Student: What surface does this nanobody cover on its target, a GST C-terminal domain-containing protein from Pseudictyota dubia?

Tutor: A mostly helical face, with an acidic patch beside nonpolar and aromatic side chains. All structures and substitution effects here are inferred from computational predictions, not measured.

Student: The target is: MQRYAAKKAGFYPTDDIDALVCDECCDTLEEFLLKFPFAAKDEEEKKAKRAEFVKGPMTEISKFIEQKIQDAGGKGFVASGPSVADIMLMVNVKSVESGFMDYINTDFYTNYPGITAVTTAMKEHPKVKAYYDSLN

The starting binder, our first template, is: DVQLQESGGGLVQAGGSLRLSCAASGSTFNIPMVGWWRQAPGKEREFVARIRISVNTKLADSVKGRFTISIDSAENTLALQMNRLKPEDTAVYYCFALGIMFYWGQGTQVTVSS

Structure prediction before any mutation:
């Protein structure tokens, strides 16, 4: 089985152990999307569902990811450099900070210094910058 | 910015097949994660399938063995091959991508008649 797209872009680890860590973190970050409350009948229900999401799954995901980053030394999920897990984290953080998610505080991640450090580093990483420049 | 455009929806008889496509505006489909969600009338939007950039695929239990998700790198499109369709598969199908942010398509209607 080929890991074609990630390997072509240089964001999937070639080391088997690093690849397993990367996949585990991606699965965890994906829970943000899987558990996000997309549907609501009105603004009151939307606000309530998003408050529950923040208190529950969003906080649980963030605490787990923060601990994984701290356990790995604070610079990312794997030592070999930026991976798809780091990019997915950056995208999740950007989506919240942009204000596109009604009723979710844009400053939510200020309580997670590992997440903040990783996402800041990813924005400046040459491979990540080249990747996003190539999208246009 | 990434813009997503679905195509391939329509009316099909139960047991039939349909192939949905999603085109991403931009120079590359090299996005961390892309996939499909669906929403039936009166129901919550639900997950169908996704591909992570690592070619790691996941399908919802309700569609395993019937649906296949793939990326056509030559056409820079995401596809959902839907086989053995059931009336319960009737829904608006949304393409999604995890690019700079979460992006959603406008949706394409799939209707499965009994």
């Amino acid at each position: 089985m080929q890991r074609y797209a990630a390997k072509k872009a240089g964001f999937y680890p070639t080391d088997d152990i690093d690849a397993l860590v990367c996949d585990e973190c991606c699965d965890t970050l994906e829970e943000f999307l899987l558990k996000f409350p997309f549907a609501a009948k009105d603004e009151e229900e939307k606000k309530a569902k998003r408050a529950e999401f923040v208190k529950g799954p969003m906080t649980e995901i963030s605490k787990f990811i923060e601990q994984k980053i701290q356990d790995a030394g604070g610079k990312g999920f794997v030592a070999s450099g930026p991976s798809v897990a780091d990019i997915m984290l950056m995208v999740n953080v950007k989506s919240v900070e942009s204000g596109f998610m009604d009723y979710i505080n844009t400053d939510f991640y200020t309580n997670y210094p590992g997440i903040t450090a990783v996402t800041t580093a990813m924005k400046e990483h040459p491979k990540v910058k080249a990747y996003y420049d190539s999208l246009n | 910015d990434v813009q997503l455009q679905e195509s391939g929806g329509g009316l099909v008889q139960a047991g039939g097949s349909l192939r949905l496509s999603c085109a991403a505006s931009g120079s590359t489909f090299n996005i961390p994660m892309v996939g499909w969600w669906r929403q039936a009338p009166g129901k919550e939007r639900e997950f169908v399938a996704r591909i992570r950039i690592s070619v790691n695929t996941k399908l919802a239990d309700s569609v395993k063995g019937r649906f296949t998700i793939s990326i056509d790198s030559a056409e820079n499109t995401l596809a959902l091959q839907m086989n053995r369709l059931k009336p319960e598969d009737t829904a608006v199908y949304y393409c999604f991508a995890l690019g700079i942010m979460f992006y959603w398509g406008q949706g394409t209607q799939v209707t499965v008649s009994s």

Numbering runs sequentially along each chain, without an antibody scheme. What does R50Y/I100V do to the binder?

Tutor: R50 in CDR2 forms a salt bridge with target E30, and I100 in CDR3 rests against target K94 and Y132. Predicted binding is far weaker. No reliable pose emerges; losing the charge pair may matter, but either substitution could be responsible.

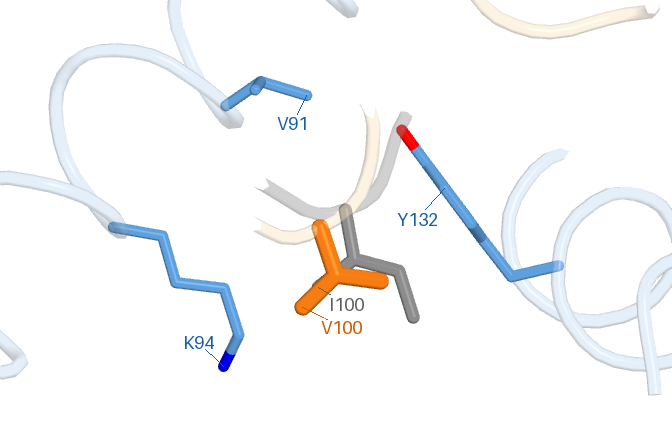
I100V near target V91, K94 and Y132, with the old side chain gray, the new one orange and target residues blue. Here and below, any dashes link polar atoms that lie close in one sampled model; the discussion ignores those that don't recur across predictions.

Student: And R52K/I53V, both in CDR2?

Tutor: R52 pairs with target D27 and E30 and touches C26 and M88. Binder I53 meets target A5, A6 and V84, with a backbone hydrogen bond to A6. This candidate underperforms badly in silico and cannot be placed confidently. Charge and nonpolar character are preserved, so exact shape may matter.

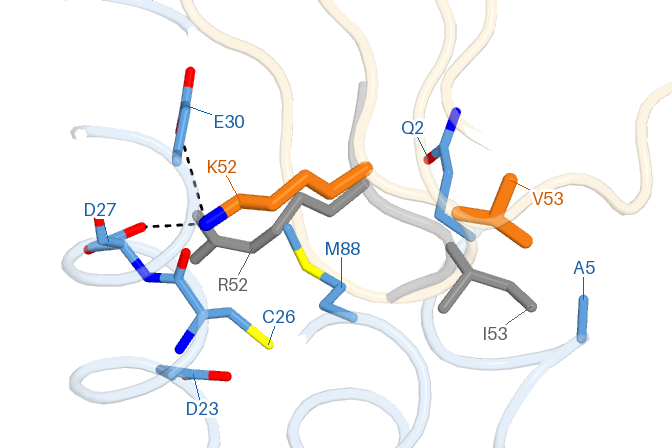
R52K/I53V near target A5, C26, D27 and E30.

Student: What about R52G/L98P?

Tutor: Besides R52 with its salt bridges, this replaces CDR3's L98, which lies against target M88 and V91. The pair is computed to be highly unfavorable, with no trustworthy pose. Glycine cannot pair with the acids, and proline may distort the loop.

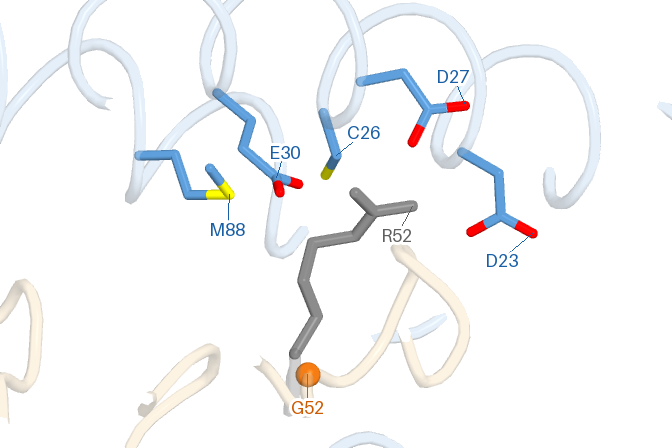
R52G, laid onto the template's pose, near target C26, D27 and E30.

Student: Suppose the candidate is S27Y/R52G?

Tutor: S27 in CDR1 only grazes target S134, L135 and N136. Predicted binding is weaker, and the placement uncertain. Removing R52's salt bridges is again suspect, though the smaller decline suggests the accompanying substitution matters too.

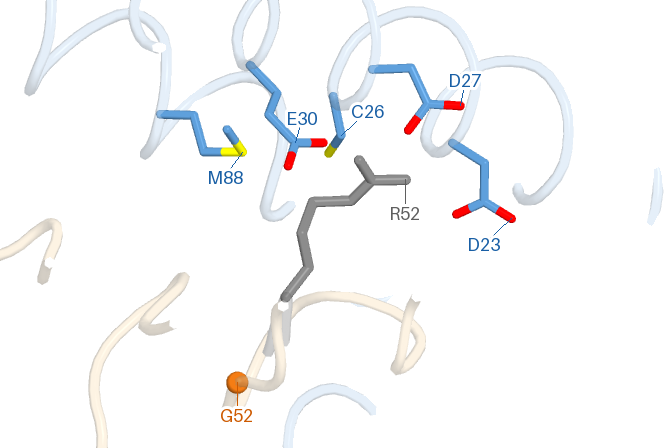
R52G near target D23, D27, E30 and M88.

Student: How does R50L/I53S fare?

Tutor: It replaces the arginine paired with target E30 and the isoleucine against target A5, A6 and V84. It underperforms in silico. Without a dependable pose, I can only suggest that lost charge, lost nonpolar bulk or both are responsible.

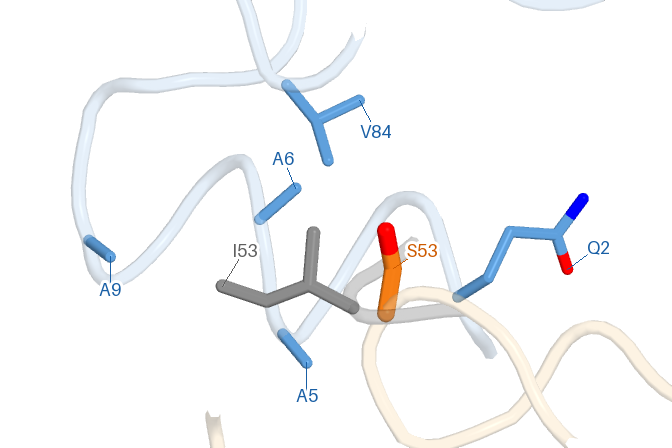
I53S near target A5, A6 and V84.

Student: And R52W/I53H?

Tutor: Rings replace the side chains facing the target's acids and its A5/A6 patch. Predicted binding is much weaker, with no convincing pose. Crowding and lost salt bridges are plausible causes.

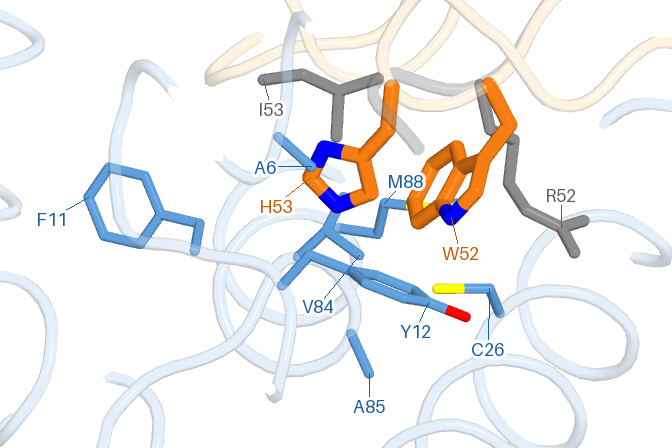
R52W/I53H, laid onto the template's pose, near target A6, Y12, C26 and V84.

Student: What happens with I31F/I51L?

Tutor: I31 in CDR1 brushes target Y131, while I51 in CDR2 has no consistent contact. The candidate outperforms the start in silico and becomes the template. F31 settles against target L135, and L51 still lacks a steady partner. Binder R52 gains a salt bridge to target D23 but leaves M88; binder I53 loses its contact with target A5 and hydrogen bond to A6. The ring's longer reach may help, although neither substitution is tested alone.

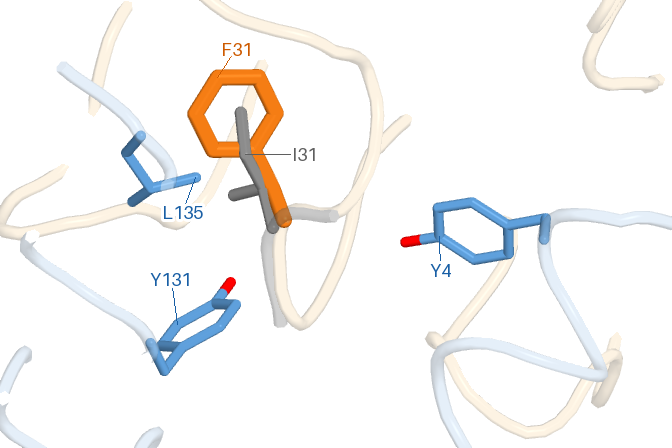
I31F near target Y4, Y131 and L135.

Student: What about F102Y in CDR3?

Tutor: In this template, F102 only skims target V91, N92 and S95. The substitution is computed to be favorable and joins the template. Y102 lies against target L33 and V91 and hydrogen-bonds to N92. Its hydroxyl probably anchors the ring, outweighing losses elsewhere, including the bridge to target D23.

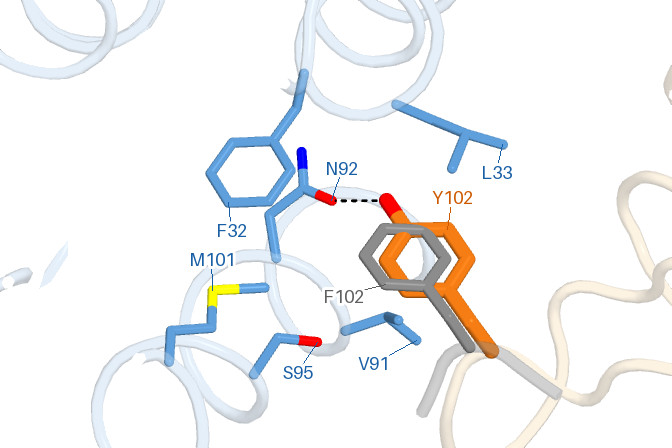
F102Y near target L33, V91, N92 and S95.

Student: And P32I/G99V?

Tutor: P32 in CDR1 lightly touches target V84, I87 and Y131; G99 in CDR3 grazes target I87, V91, Y132 and L135. Predicted binding is weaker than the template's. I32 meets target V84 and I87, and V99 meets target Y131, but the binder shifts. Its F29 gains contacts, while N30 loses its hydrogen bond and M33 leaves target E30 and M88. Added bulk may force that move.

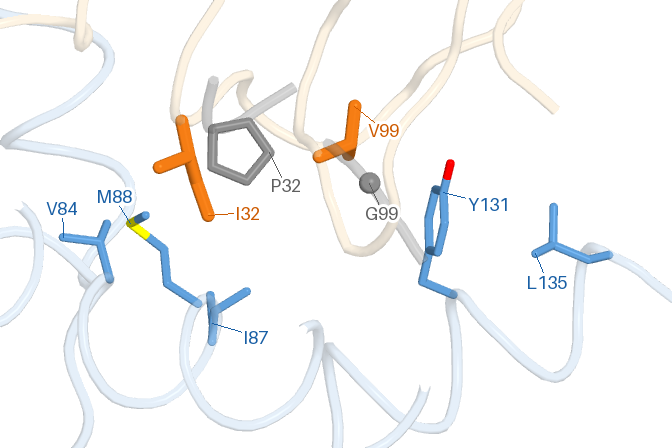
P32I/G99V near target V84, I87 and Y131.

Student: How about I100L/Y102I?

Tutor: I100 rests on target Y132 and L135, and Y102 engages target L33, V91 and N92. The pair is computed to be unfavorable. L100 keeps only target Y132, while I102 makes glancing contacts and no hydrogen bond. That fits a role for the tyrosine, without isolating it.

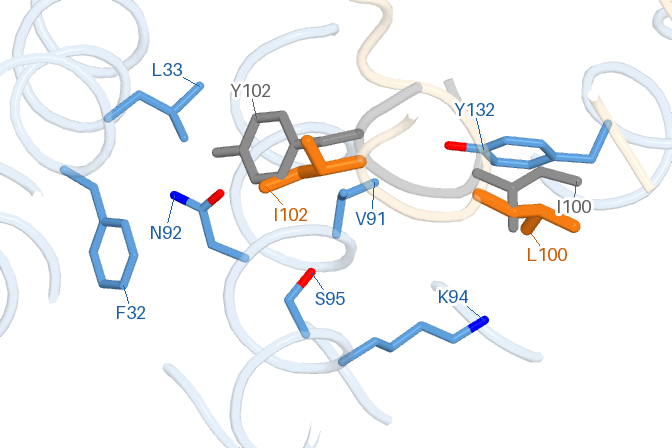
I100L/Y102I near target L33, V91, N92 and Y132.

Student: What does F31M/R52Y do?

Tutor: F31 contacts target L135, while R52 touches target C26 and bridges D27 and E30. This candidate greatly underperforms in silico. M31 merely brushes target Y131, and Y52 meets target C26 and V84 without salt bridges. The pose moves, pairing binder K58 with target D27 but separating binder E44 from target K49. Losing the arginine probably contributes.

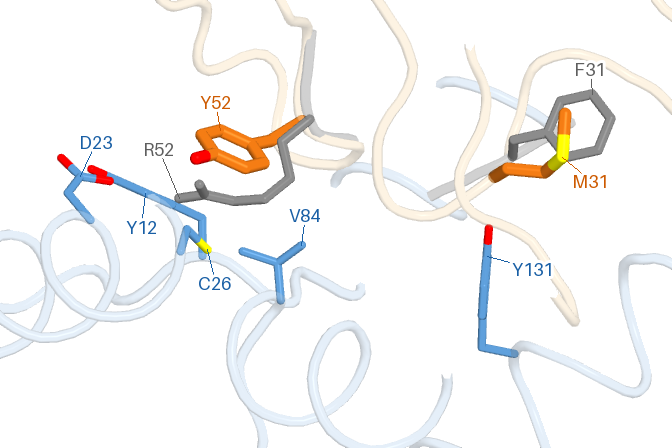
F31M/R52Y, with the old binder laid onto the new pose, near target C26, V84 and Y131.

Student: And V55T in CDR2?

Tutor: V55 sits against target Q2 and R3. Predicted binding is essentially unchanged, so the template keeps valine. T55 still touches target R3, suggesting this spot tolerates a polar side chain of similar shape.

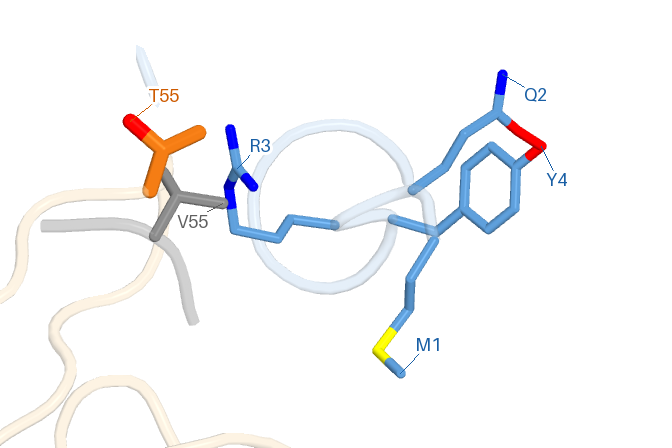
V55T near target Q2 and R3.

Student: What of S54T/G99L?

Tutor: S54 in CDR2 grazes target Y4, and G99 lies loosely by target I87, V91, Y132 and L135. The candidate underperforms in silico. T54 has no lasting contact, while L99 presses against target Y132 and L135 and makes a backbone hydrogen bond to Y132. Binder I100 trades target L135 for K94. These contacts don't clearly explain the decline.

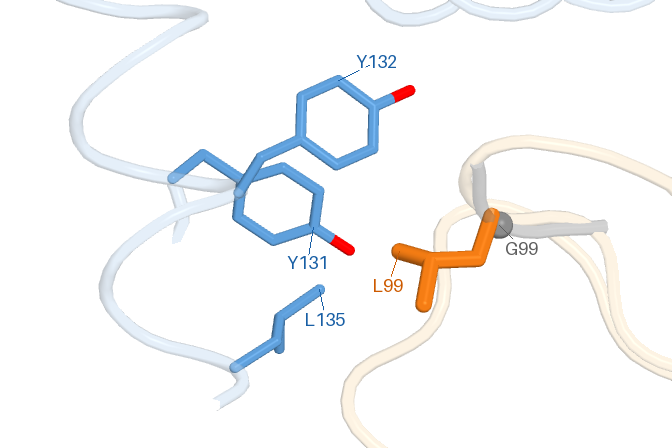
G99L near target Y131, Y132 and L135.

Student: And P32L/I100D?

Tutor: P32 skims target V84, I87 and Y131, and I100 contacts target Y132 and L135. Predicted binding is stronger, making this the template. L32 fits snugly against the residues proline skimmed. D100 keeps isoleucine's contacts and adds a backbone hydrogen bond to target K94. Binder S27, T28 and E44 also gain hydrogen bonds to the target's backbone. Leucine may fill a nonpolar gap, and aspartate may suit the nearby lysine, but their contributions cannot be separated.

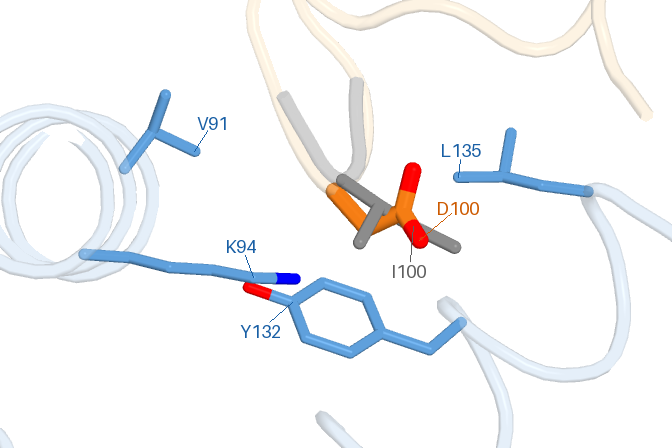
I100D near target K94, Y132 and L135.

Student: How does G99L/M101G fare?

Tutor: Both binder residues brush target V91, and G99 also grazes target I87, Y131, Y132 and L135. The pair is computed to be unfavorable. L99 contacts target Y131, Y132 and L135, with a backbone hydrogen bond to Y132; G101 stays marginal. Binder S27 and T28 lose their hydrogen bonds, and L32 leaves target V84, so bulk at 99 may displace CDR1.

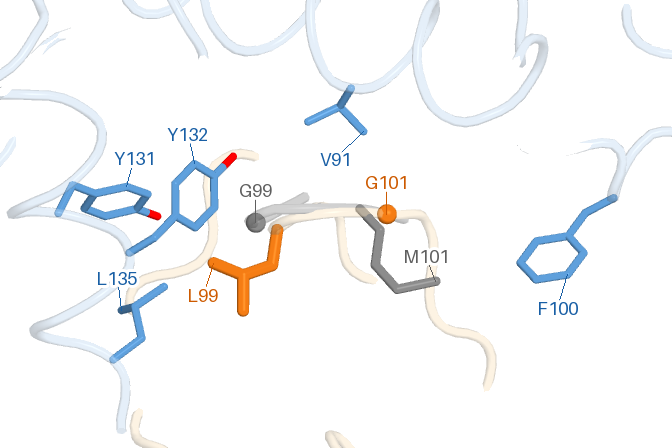
G99L/M101G near target V91, Y131, Y132 and L135.

Student: Which design is best overall?

Tutor: I31F/P32L/I51L/I100D/F102Y, with predicted binding far stronger than the start's: DVQLQESGGGLVQAGGSLRLSCAASGSTFNFLMVGWWRQAPGKEREFVARLRISVNTKLADSVKGRFTISIDSAENTLALQMNRLKPEDTAVYYCFALGDMYYWGQGTQVTVSS

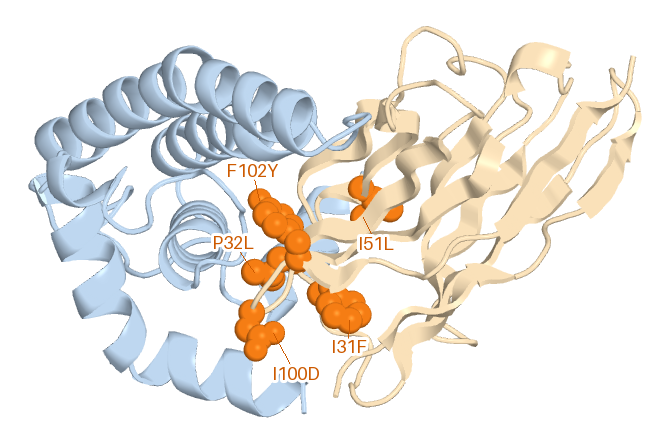
The final complex, with the target pale blue, the binder pale orange and side chains differing from the start as orange spheres.

Student: So what does this target want from a binder?

Tutor: The predictions favor arginines at binder 50 and 52, facing target D27 and E30, and tyrosine at 102, combining nonpolar contact with a hydrogen bond to target N92. Binder W37, F47, F96 and W104, never varied, cover target L33, L34 and F38, while nonpolar I53 and L98 cover other patches. Phenylalanine at 31, leucine at 32 and aspartate at 100 appear in favorable pairs. The predictions argue against replacing either arginine or I53, or enlarging G99, though each warning rests on paired substitutions.